# A nanobody interface with a DUF2591 domain-containing protein

The target was a DUF2591 domain-containing protein from the Pseudomonas aeruginosa group: MALHGSMVEVRASDLEGVALDWAVANAKTGKVLVFPEGEHFPPDGSISLNDDDFTLWLNDGEGDSEWWSPSTLWSQCGPLLDEHILSLRVAVEPKAGWEAVGGVKYSATAKDRDGCEKMAFGDTRMVATCRAVVEAELGALVSVPAELLC

The starting binder was a 125-residue nanobody: QVQLQESGGGLVQAGGSLRLSCAASGRTSSIFSMGWFRQAPGKEREFVATIILSSGSAYYTDSVKGRFTISRDNAKNTVYLQMNSLKPDDTAVYYCAANVNYGRIYRTPNKYNYWGQGTQVTVSS

Predicted structure:
């Protein structure tokens, strides 16, 4: 039972780090489980939150787990991209700020349930992809556990 | 290659405490996590605890949670298992194991890459 943590609404476009990864898990599976302890084996493909250190884990159905971090791991982001993303592009801003900083952003476009295209941006292709998937599946405002925003 | 050496086992009365150590040598920078397993006579080797070396995050089997604490000293490449409130059911050979697969937590013994030789813990009633 999750005892702590209130839910906070955050724009999908503002999600980052473990909060973004949590939102992707929620979009993918509909719920994030309590991290398994002892001899319980959650289903293959389920995702758990460890509330001691606020890490996410993808379960294999055999009692083993791997870090869930699609915003930083191509092996996890790639299937999301293949399933959800219509286009992924380098986003070039014509403003002088980009020239001074030398920054490059990426845009990703996914289609929501109504067939509308949702575009999201990120400093990496994986962040842009994850944000687009979250917005397409969960909407522009997403409820996340407040502890993941620290 | 990684080599693991356990120490600290012995005979202790029920309710007592022991501290096991596992020193790693060789290619220790490749280790993602280290864990403890135990095997009682006639039983399969079972998961006890694991720790992620970079973060210190620890995971336990239900029967030891609250009584055992796994910890690490990265400067010494050593992992410890502090065992308190010991019960006769804790009697087993305790094995240290190392996992070099980044970002993986394993409870199954066959996923661990390196093993120590084991140290006997006997808890008398």
């Amino acid at each position: 039972m999750a005892l702590h943590g209130s839910m906070v609404e955050v724009r999908a476009s503002d999600l980052e780090g473990v909060a973004l990864d949590w939102a992707v898990a929620n979009a993918k599976t509909g719920k994030v489980l309590v991290f398994p302890e002892g001899e319980h084996f959650p289903p293959d493909g389920s995702i758990s939150l460890n509330d001691d250190d606020f890490t996410l884990w993808l379960n294999d159905g055999e009692g083993d787990s791997e870090w869930w971090s699609p915003s930083t791991l191509w092996s996890q982001c790639g299937p999301l991209l293949d399933e959800h993303i219509l286009s992924l592009r380098v986003a070039v801003e014509p403003k002088a700020g980009w020239e001074a900083v030398g920054g490059v952003k990426y845009s990703a476009t996914a289609k929501d349930r109504d067939g509308c295209e949702k575009m999201a941006f990120g400093d990496t292709r994986m962040v842009a992809t994850c944000r687009a998937v979250v917005e397409a599946e969960l909407g522009a405002l997403v409820s996340v556990p407040a502890e993941l925003l620290c | 290659q990684v080599q693991l050496q356990e120490s600290g086992g012995g005979l202790v009365q029920a309710g007592g405490s022991l501290r096991l150590s596992c020193a790693a040598s060789g290619r220790t920078s490749s280790i993602f996590s280290m864990g403890w397993f135990r095997q009682a006579p006639g039983k399969e080797r079972e998961f006890v605890a694991t720790i992620i070396l970079s973060s210190g995050s620890a995971y336990y089997t239900d029967s030891v949670k609250g009584r055992f604490t796994i910890s690490r000293d990265n400067a010494k490449n050593t992992v410890y298992l502090q065992m308190n409130s010991l019960k006769p059911d804790d009697t087993a050979v305790y094995y240290c194991a190392a996992n070099v697969n980044y970002g993986r937590i394993y409870r199954t013994p066959n996923k661990y890459n390196y093993w120590g030789q084991g140290t006997q813990v006997t808890v008398s009633s």

The site combined strands bearing target N50, W57 and D64 to W67 with loops bearing target F35, F41 and the acidic E37 and D51 to D53. Numbering is sequential along each chain, with no antibody scheme, and residues belong to the binder unless assigned to the target. All structures and effects on binding were computed by a prediction model, not measured in a laboratory. Each mutant was made from, and compared with, the best design so far, termed the reference.

## CDR3 and CDR1 along the target strand

The first mutant combined Y102N, G103R and Y106D. Y102 had rested against target W67, G103 had paired with its backbone, and Y106 had contacted target D64. With these mutations in place, the nanobody was predicted to bind far more loosely. No reliable pose emerged. Losing two aromatic rings may have been responsible, although the mutations were not separated.

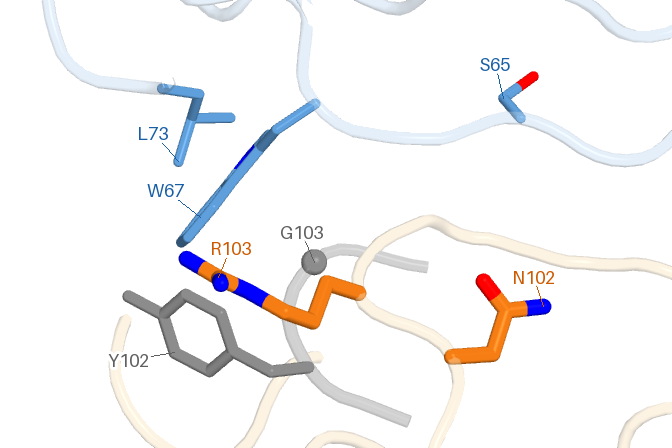
G103R and Y102N superimposed on the reference pose near target S65, W67 and L73, with old side chains gray, new ones orange and target residues blue. Dashes in these pictures mark polar contacts in a single prediction; the text counts only contacts that most of the models share.

I105P and Y106F altered the isoleucine that lay on target W57 and paired with the target S65 backbone, and the tyrosine beside target D64. For this mutant, the modelled interface bound far worse. Its geometry was uncertain, but proline lacks an amide hydrogen and plausibly interrupted the strand pairing.

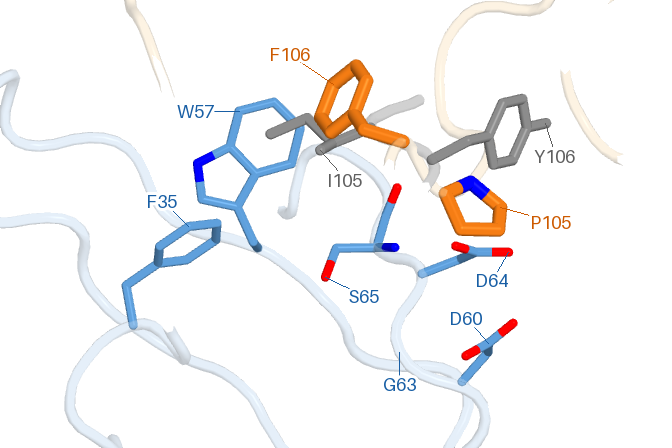
I105P and Y106F superimposed on the reference pose near target F35, W57, D64 and S65.

F32V shortened a CDR1 side chain that touched target W67. In this mutant, the predicted association was weaker than in the reference. The binder could not be placed confidently; valine was perhaps too small to supply the ring's packing.

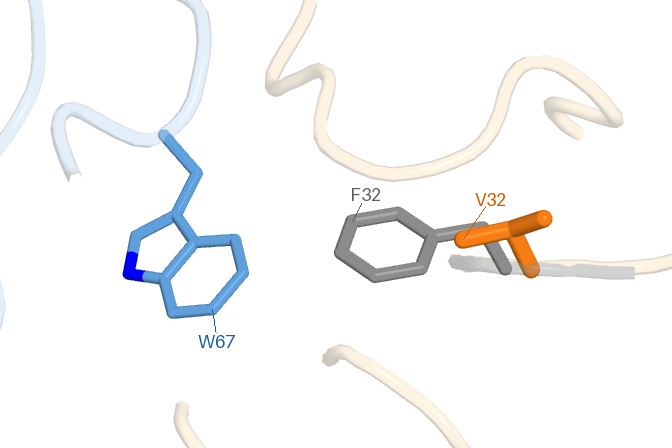
F32V beside target W67.

## CDR2 and the CDR3 backbone pairing

Y59L replaced a tyrosine that contacted target F35 and hydrogen-bonded to target N50. The mutation was roughly neutral for predicted binding and was not retained. Leucine still met target F35, while S57 took over the bond to target N50. K65 lost its salt bridge to target E37, but new packing by S57 and R107 may have compensated.

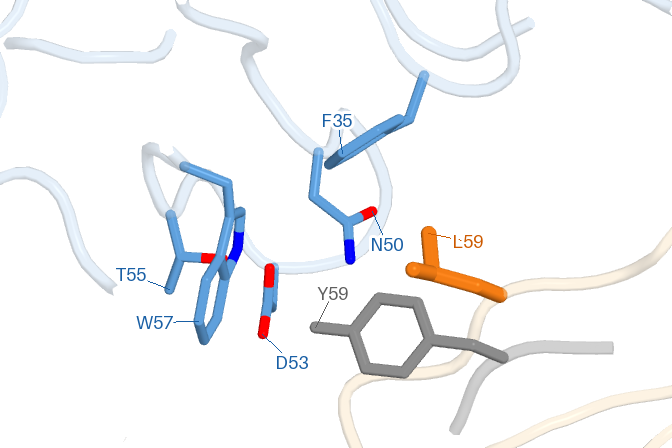
Y59L among target F35, N50 and W57.

S57K replaced a serine hydrogen-bonded to target D53. Predicted binding moved downward, and no dependable pose was found. Although lysine complemented the loop's negative charge, its length may have been difficult to accommodate.

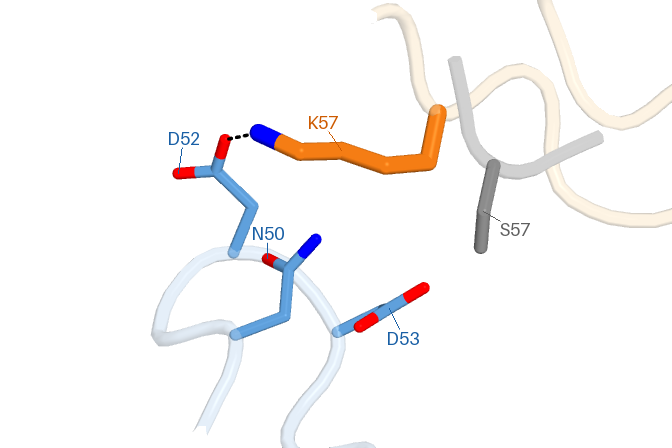
S57K near target N50, D52 and D53.

G103W, I105D and K111E changed the two residues paired with the backbone of target W67 and S65, and a lysine salt-bridged to target D64. Against the reference, this mutant ranked far lower for predicted binding. Its placement was unresolved. Two added carboxylates probably suited the acidic surface poorly, particularly as one replaced the hydrophobic contact with target W57.

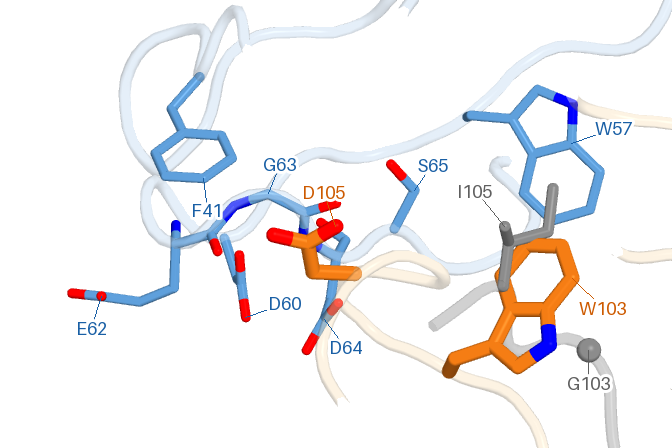
I105D and G103W superimposed on the reference pose near target W57, E62, D64 and S65.

Y59F and G103L removed the hydroxyl from the tyrosine bonded to target N50 and added a side chain opposite target W67. Once both were introduced, the nanobody was predicted to bind more tightly, and this mutant became the reference. F59 lay against target F35, N50 and W57, while L103 kept the backbone bond and packed against target W67, which F32 no longer did. The A58 backbone gained a bond to target N50, and K65 exchanged target E37 for target D51 and D52. Broader hydrophobic packing probably helped, though neither mutation could be credited alone.

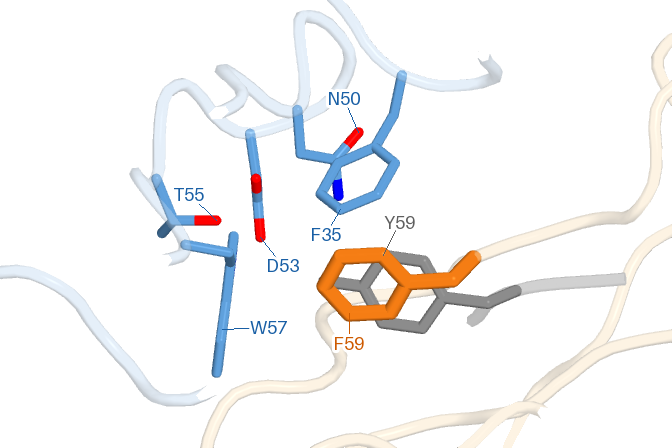
Y59F among target F35, N50 and W57.

## The CDR3 arginines and the CDR2 strand

A58H, F59I and R104Y were introduced together. The A58 backbone had bonded to target N50, F59 had touched target F35, N50 and W57, and R104 had formed a salt bridge with target E66. For this mutant, the interface was computed to bind worse. H58 added a backbone bond to target D53, I59 retained only target F35, and Y104 hydrogen-bonded to target E66. The new bonds apparently did not offset the lost packing and charge pairing.

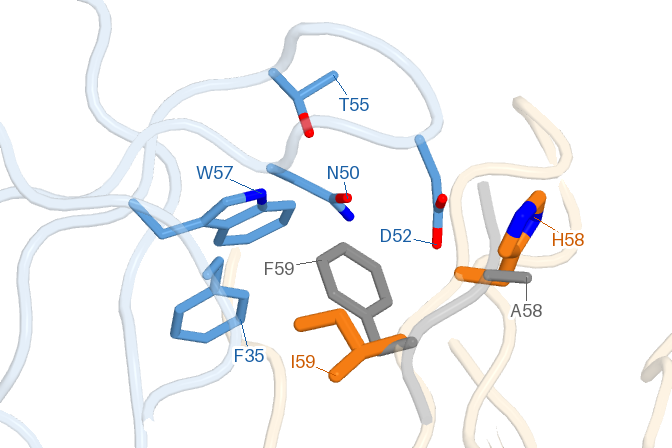
F59I and A58H near target F35, N50, D52 and W57.

R104Y alone then replaced the arginine paired with target E66. In this mutant, modelled binding was weaker than in the reference. Tyrosine still lay against the glutamate but could not form a salt bridge, suggesting that the charge mattered.

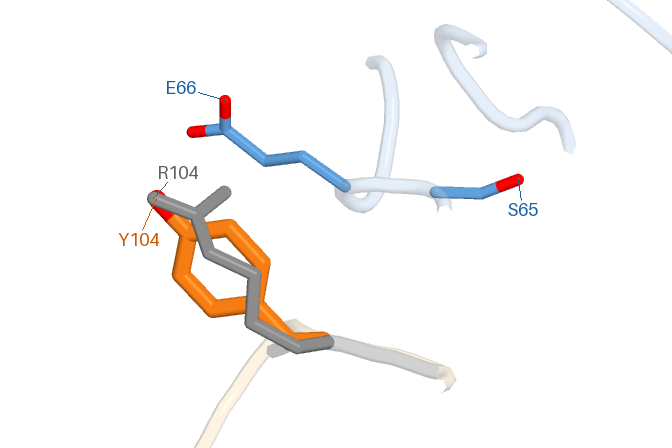
R104Y beside target S65 and E66.

R107Q changed an arginine that touched target F35, formed a salt bridge with target E37 and hydrogen-bonded to target G63 and D64. The mutation was unfavorable for predicted binding. Glutamine contacted target F35, F41 and G63, but the salt bridge disappeared, as did the hydrogen bonds from positions 107 and 108 to target D64. Arginine therefore seemed to support a wider polar network.

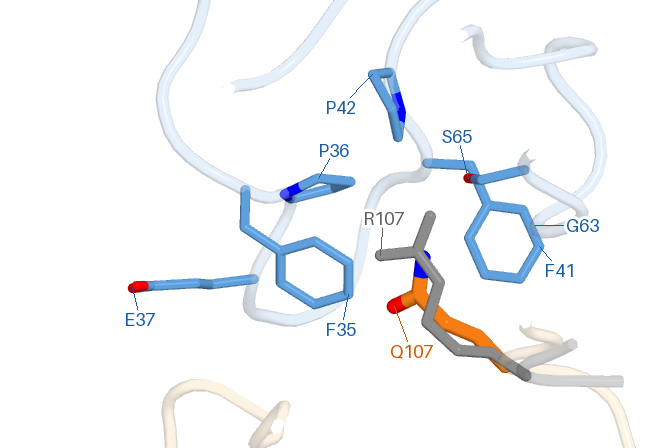
R107Q among target F35, E37, F41 and G63.

## Around the target tryptophans

I105L reshaped the residue resting on target W57 and paired with the target S65 backbone. Predicted binding shifted upward, and the mutation was carried forward. Leucine preserved both contacts, while R107 gained a hydrogen bond to target N59 and S57 settled against target D53. Moving the branch point away from the backbone may have eased the fit.

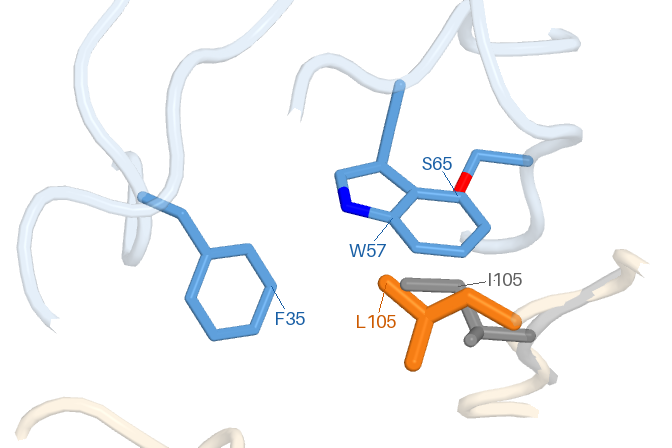
I105L near target F35, W57 and S65.

S57G removed the side chain that touched and hydrogen-bonded to target D53. Compared with the reference, the mutant ranked higher for predicted binding and replaced it. Glycine only grazed target D52 and D53, and target D52 traded its salt bridge with K65 for a bond to the A58 backbone. A smaller, more flexible residue probably let the main chain approach the loop.

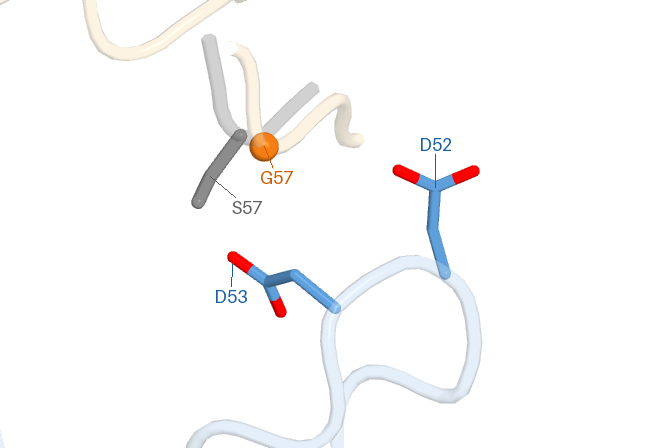
S57G beside target D52 and D53.

I52F enlarged a side chain lying against target W57. With phenylalanine installed, the nanobody was expected to bind far more loosely. The ring still met the tryptophan, but R107 lost its salt bridge to target E37. The extra bulk may have shifted the binder, although the contacts did not fully explain so large a decline.

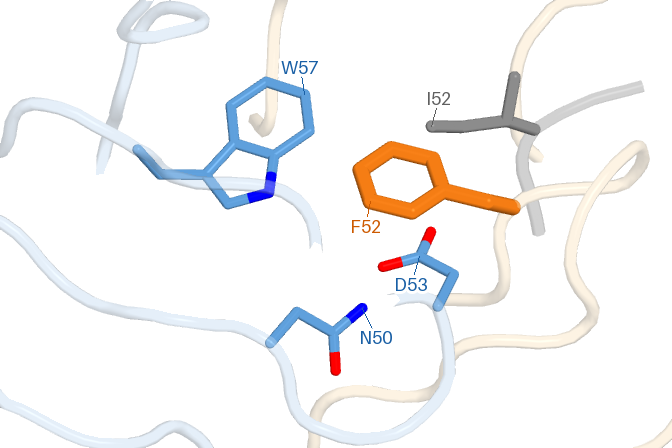
I52F near target N50, D53 and W57.

F32Y, L103R and T108L came next. F32 had no persistent contact, L103 lay along target W67, and T108 hydrogen-bonded to target D64. For this mutant, the modelled interface bound better, and all three mutations entered the reference. Y32 only brushed target W57, and R103 preserved both packing and backbone pairing with target W67. L108 left target D64 for target F41, while R107 gained contacts with target F41 and P42. Covering this nonpolar patch and adding positive charge may both have helped, but their contributions were not isolated.

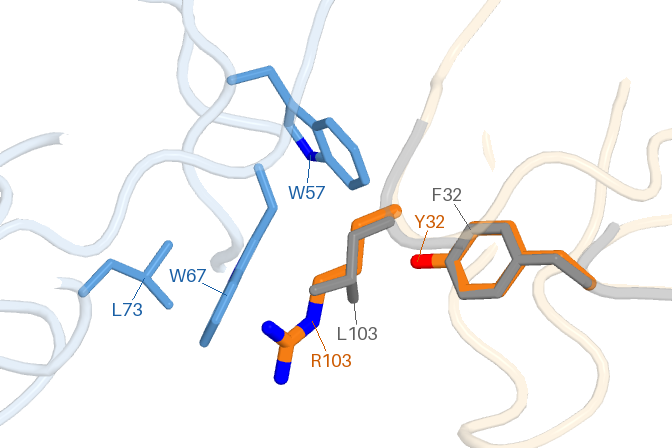
L103R and F32Y near target W57, W67 and L73.

## CDR2 and the acidic margins

G57R placed a long side chain where glycine had skimmed target D52 and D53. Predicted binding fell steeply, with no reliable pose. As with lysine earlier, limited space seemed to outweigh charge attraction.

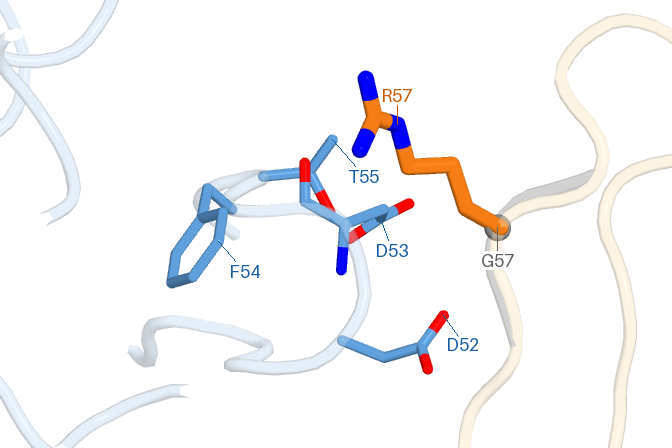
G57R superimposed on the reference pose near target D52, D53, F54 and T55.

I52G removed a side chain that contacted target W57. Set against the reference, this mutant ranked far lower for predicted binding. No convincing complex was obtained. Together with I52F, this suggested that the position needed a hydrophobic residue of intermediate size.

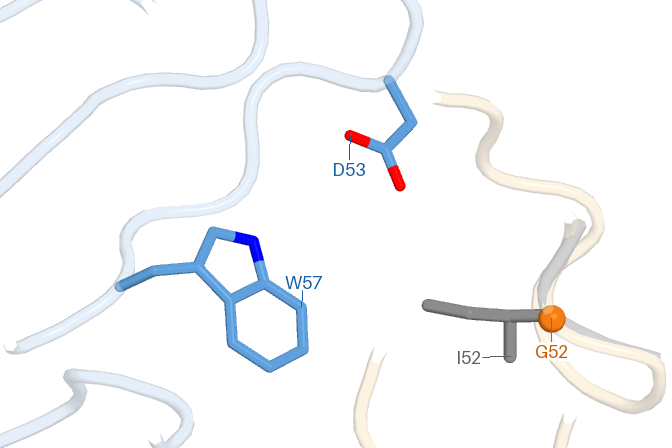
I52G superimposed on the reference pose near target D53 and W57.

R104L substituted leucine for the arginine salt-bridged to target E66. After this change, the nanobody was predicted to hold the target far more loosely. Its orientation was uncertain, but the result agreed with R104Y in implying that an uncharged contact could not replace the ion pair.

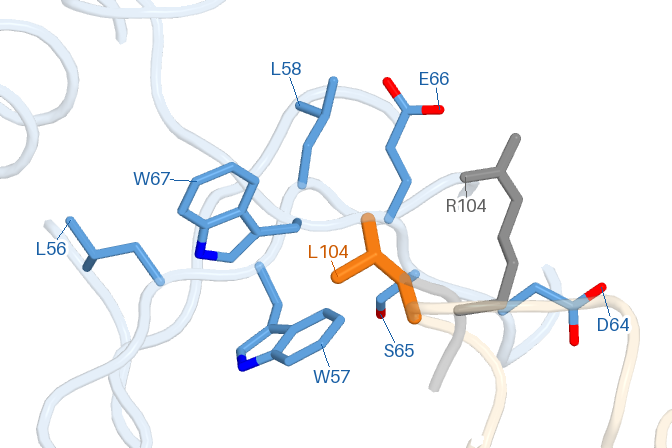
R104L superimposed on the reference pose near target W57, S65, E66 and W67.

A58T enlarged the alanine whose backbone bonded to target N50 and D52. For this mutant, the computed interface bound far worse. Threonine kept both bonds and added another to target D52. However, framework F47 lost contact with target F35, and R107 with target F41 and P42, so the branched side chain may have disturbed packing elsewhere.

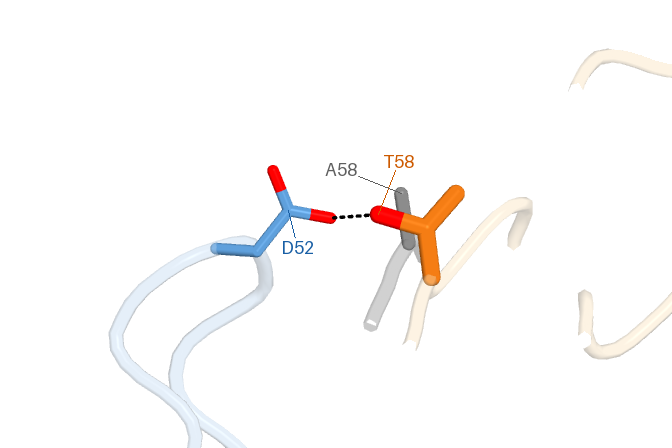
A58T beside target D52.

## The interface as a whole

The best design carried F32Y, S57G, Y59F, G103R, I105L and T108L, and had a confidently modelled interface with far better predicted binding than the start: QVQLQESGGGLVQAGGSLRLSCAASGRTSSIYSMGWFRQAPGKEREFVATIILSSGGAFYTDSVKGRFTISRDNAKNTVYLQMNSLKPDDTAVYYCAANVNYRRLYRLPNKYNYWGQGTQVTVSS

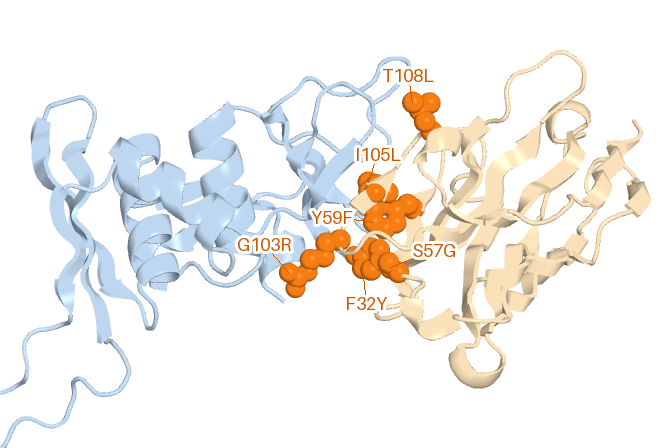
The final complex, with the target pale blue, the binder pale orange and side chains that differ from the start as orange spheres.

The predictions favored a CDR3 that paired its backbone with target W67 and S65 through positions 103 and 105, with leucine or arginine at 103 and leucine at 105. Positive side chains at 104, 107 and 111 met target E66, E37 and D64, respectively, although only the first two were tested singly. F47, I52, F59 and L105 provided hydrophobic cover for target F35 and W57, and L108 extended it to target F41.

Beside the acidic loop, the predictions favored glycine at 57 and alanine at 58, leaving the backbone to form hydrogen bonds while K65 paired with target D51. They disfavored long cations at 57, threonine at 58, a much larger or smaller residue at 52, and loss of either arginine at 104 or 107. Valine at 32 was also unfavorable, as were combinations that introduced proline or acidic residues into CDR3.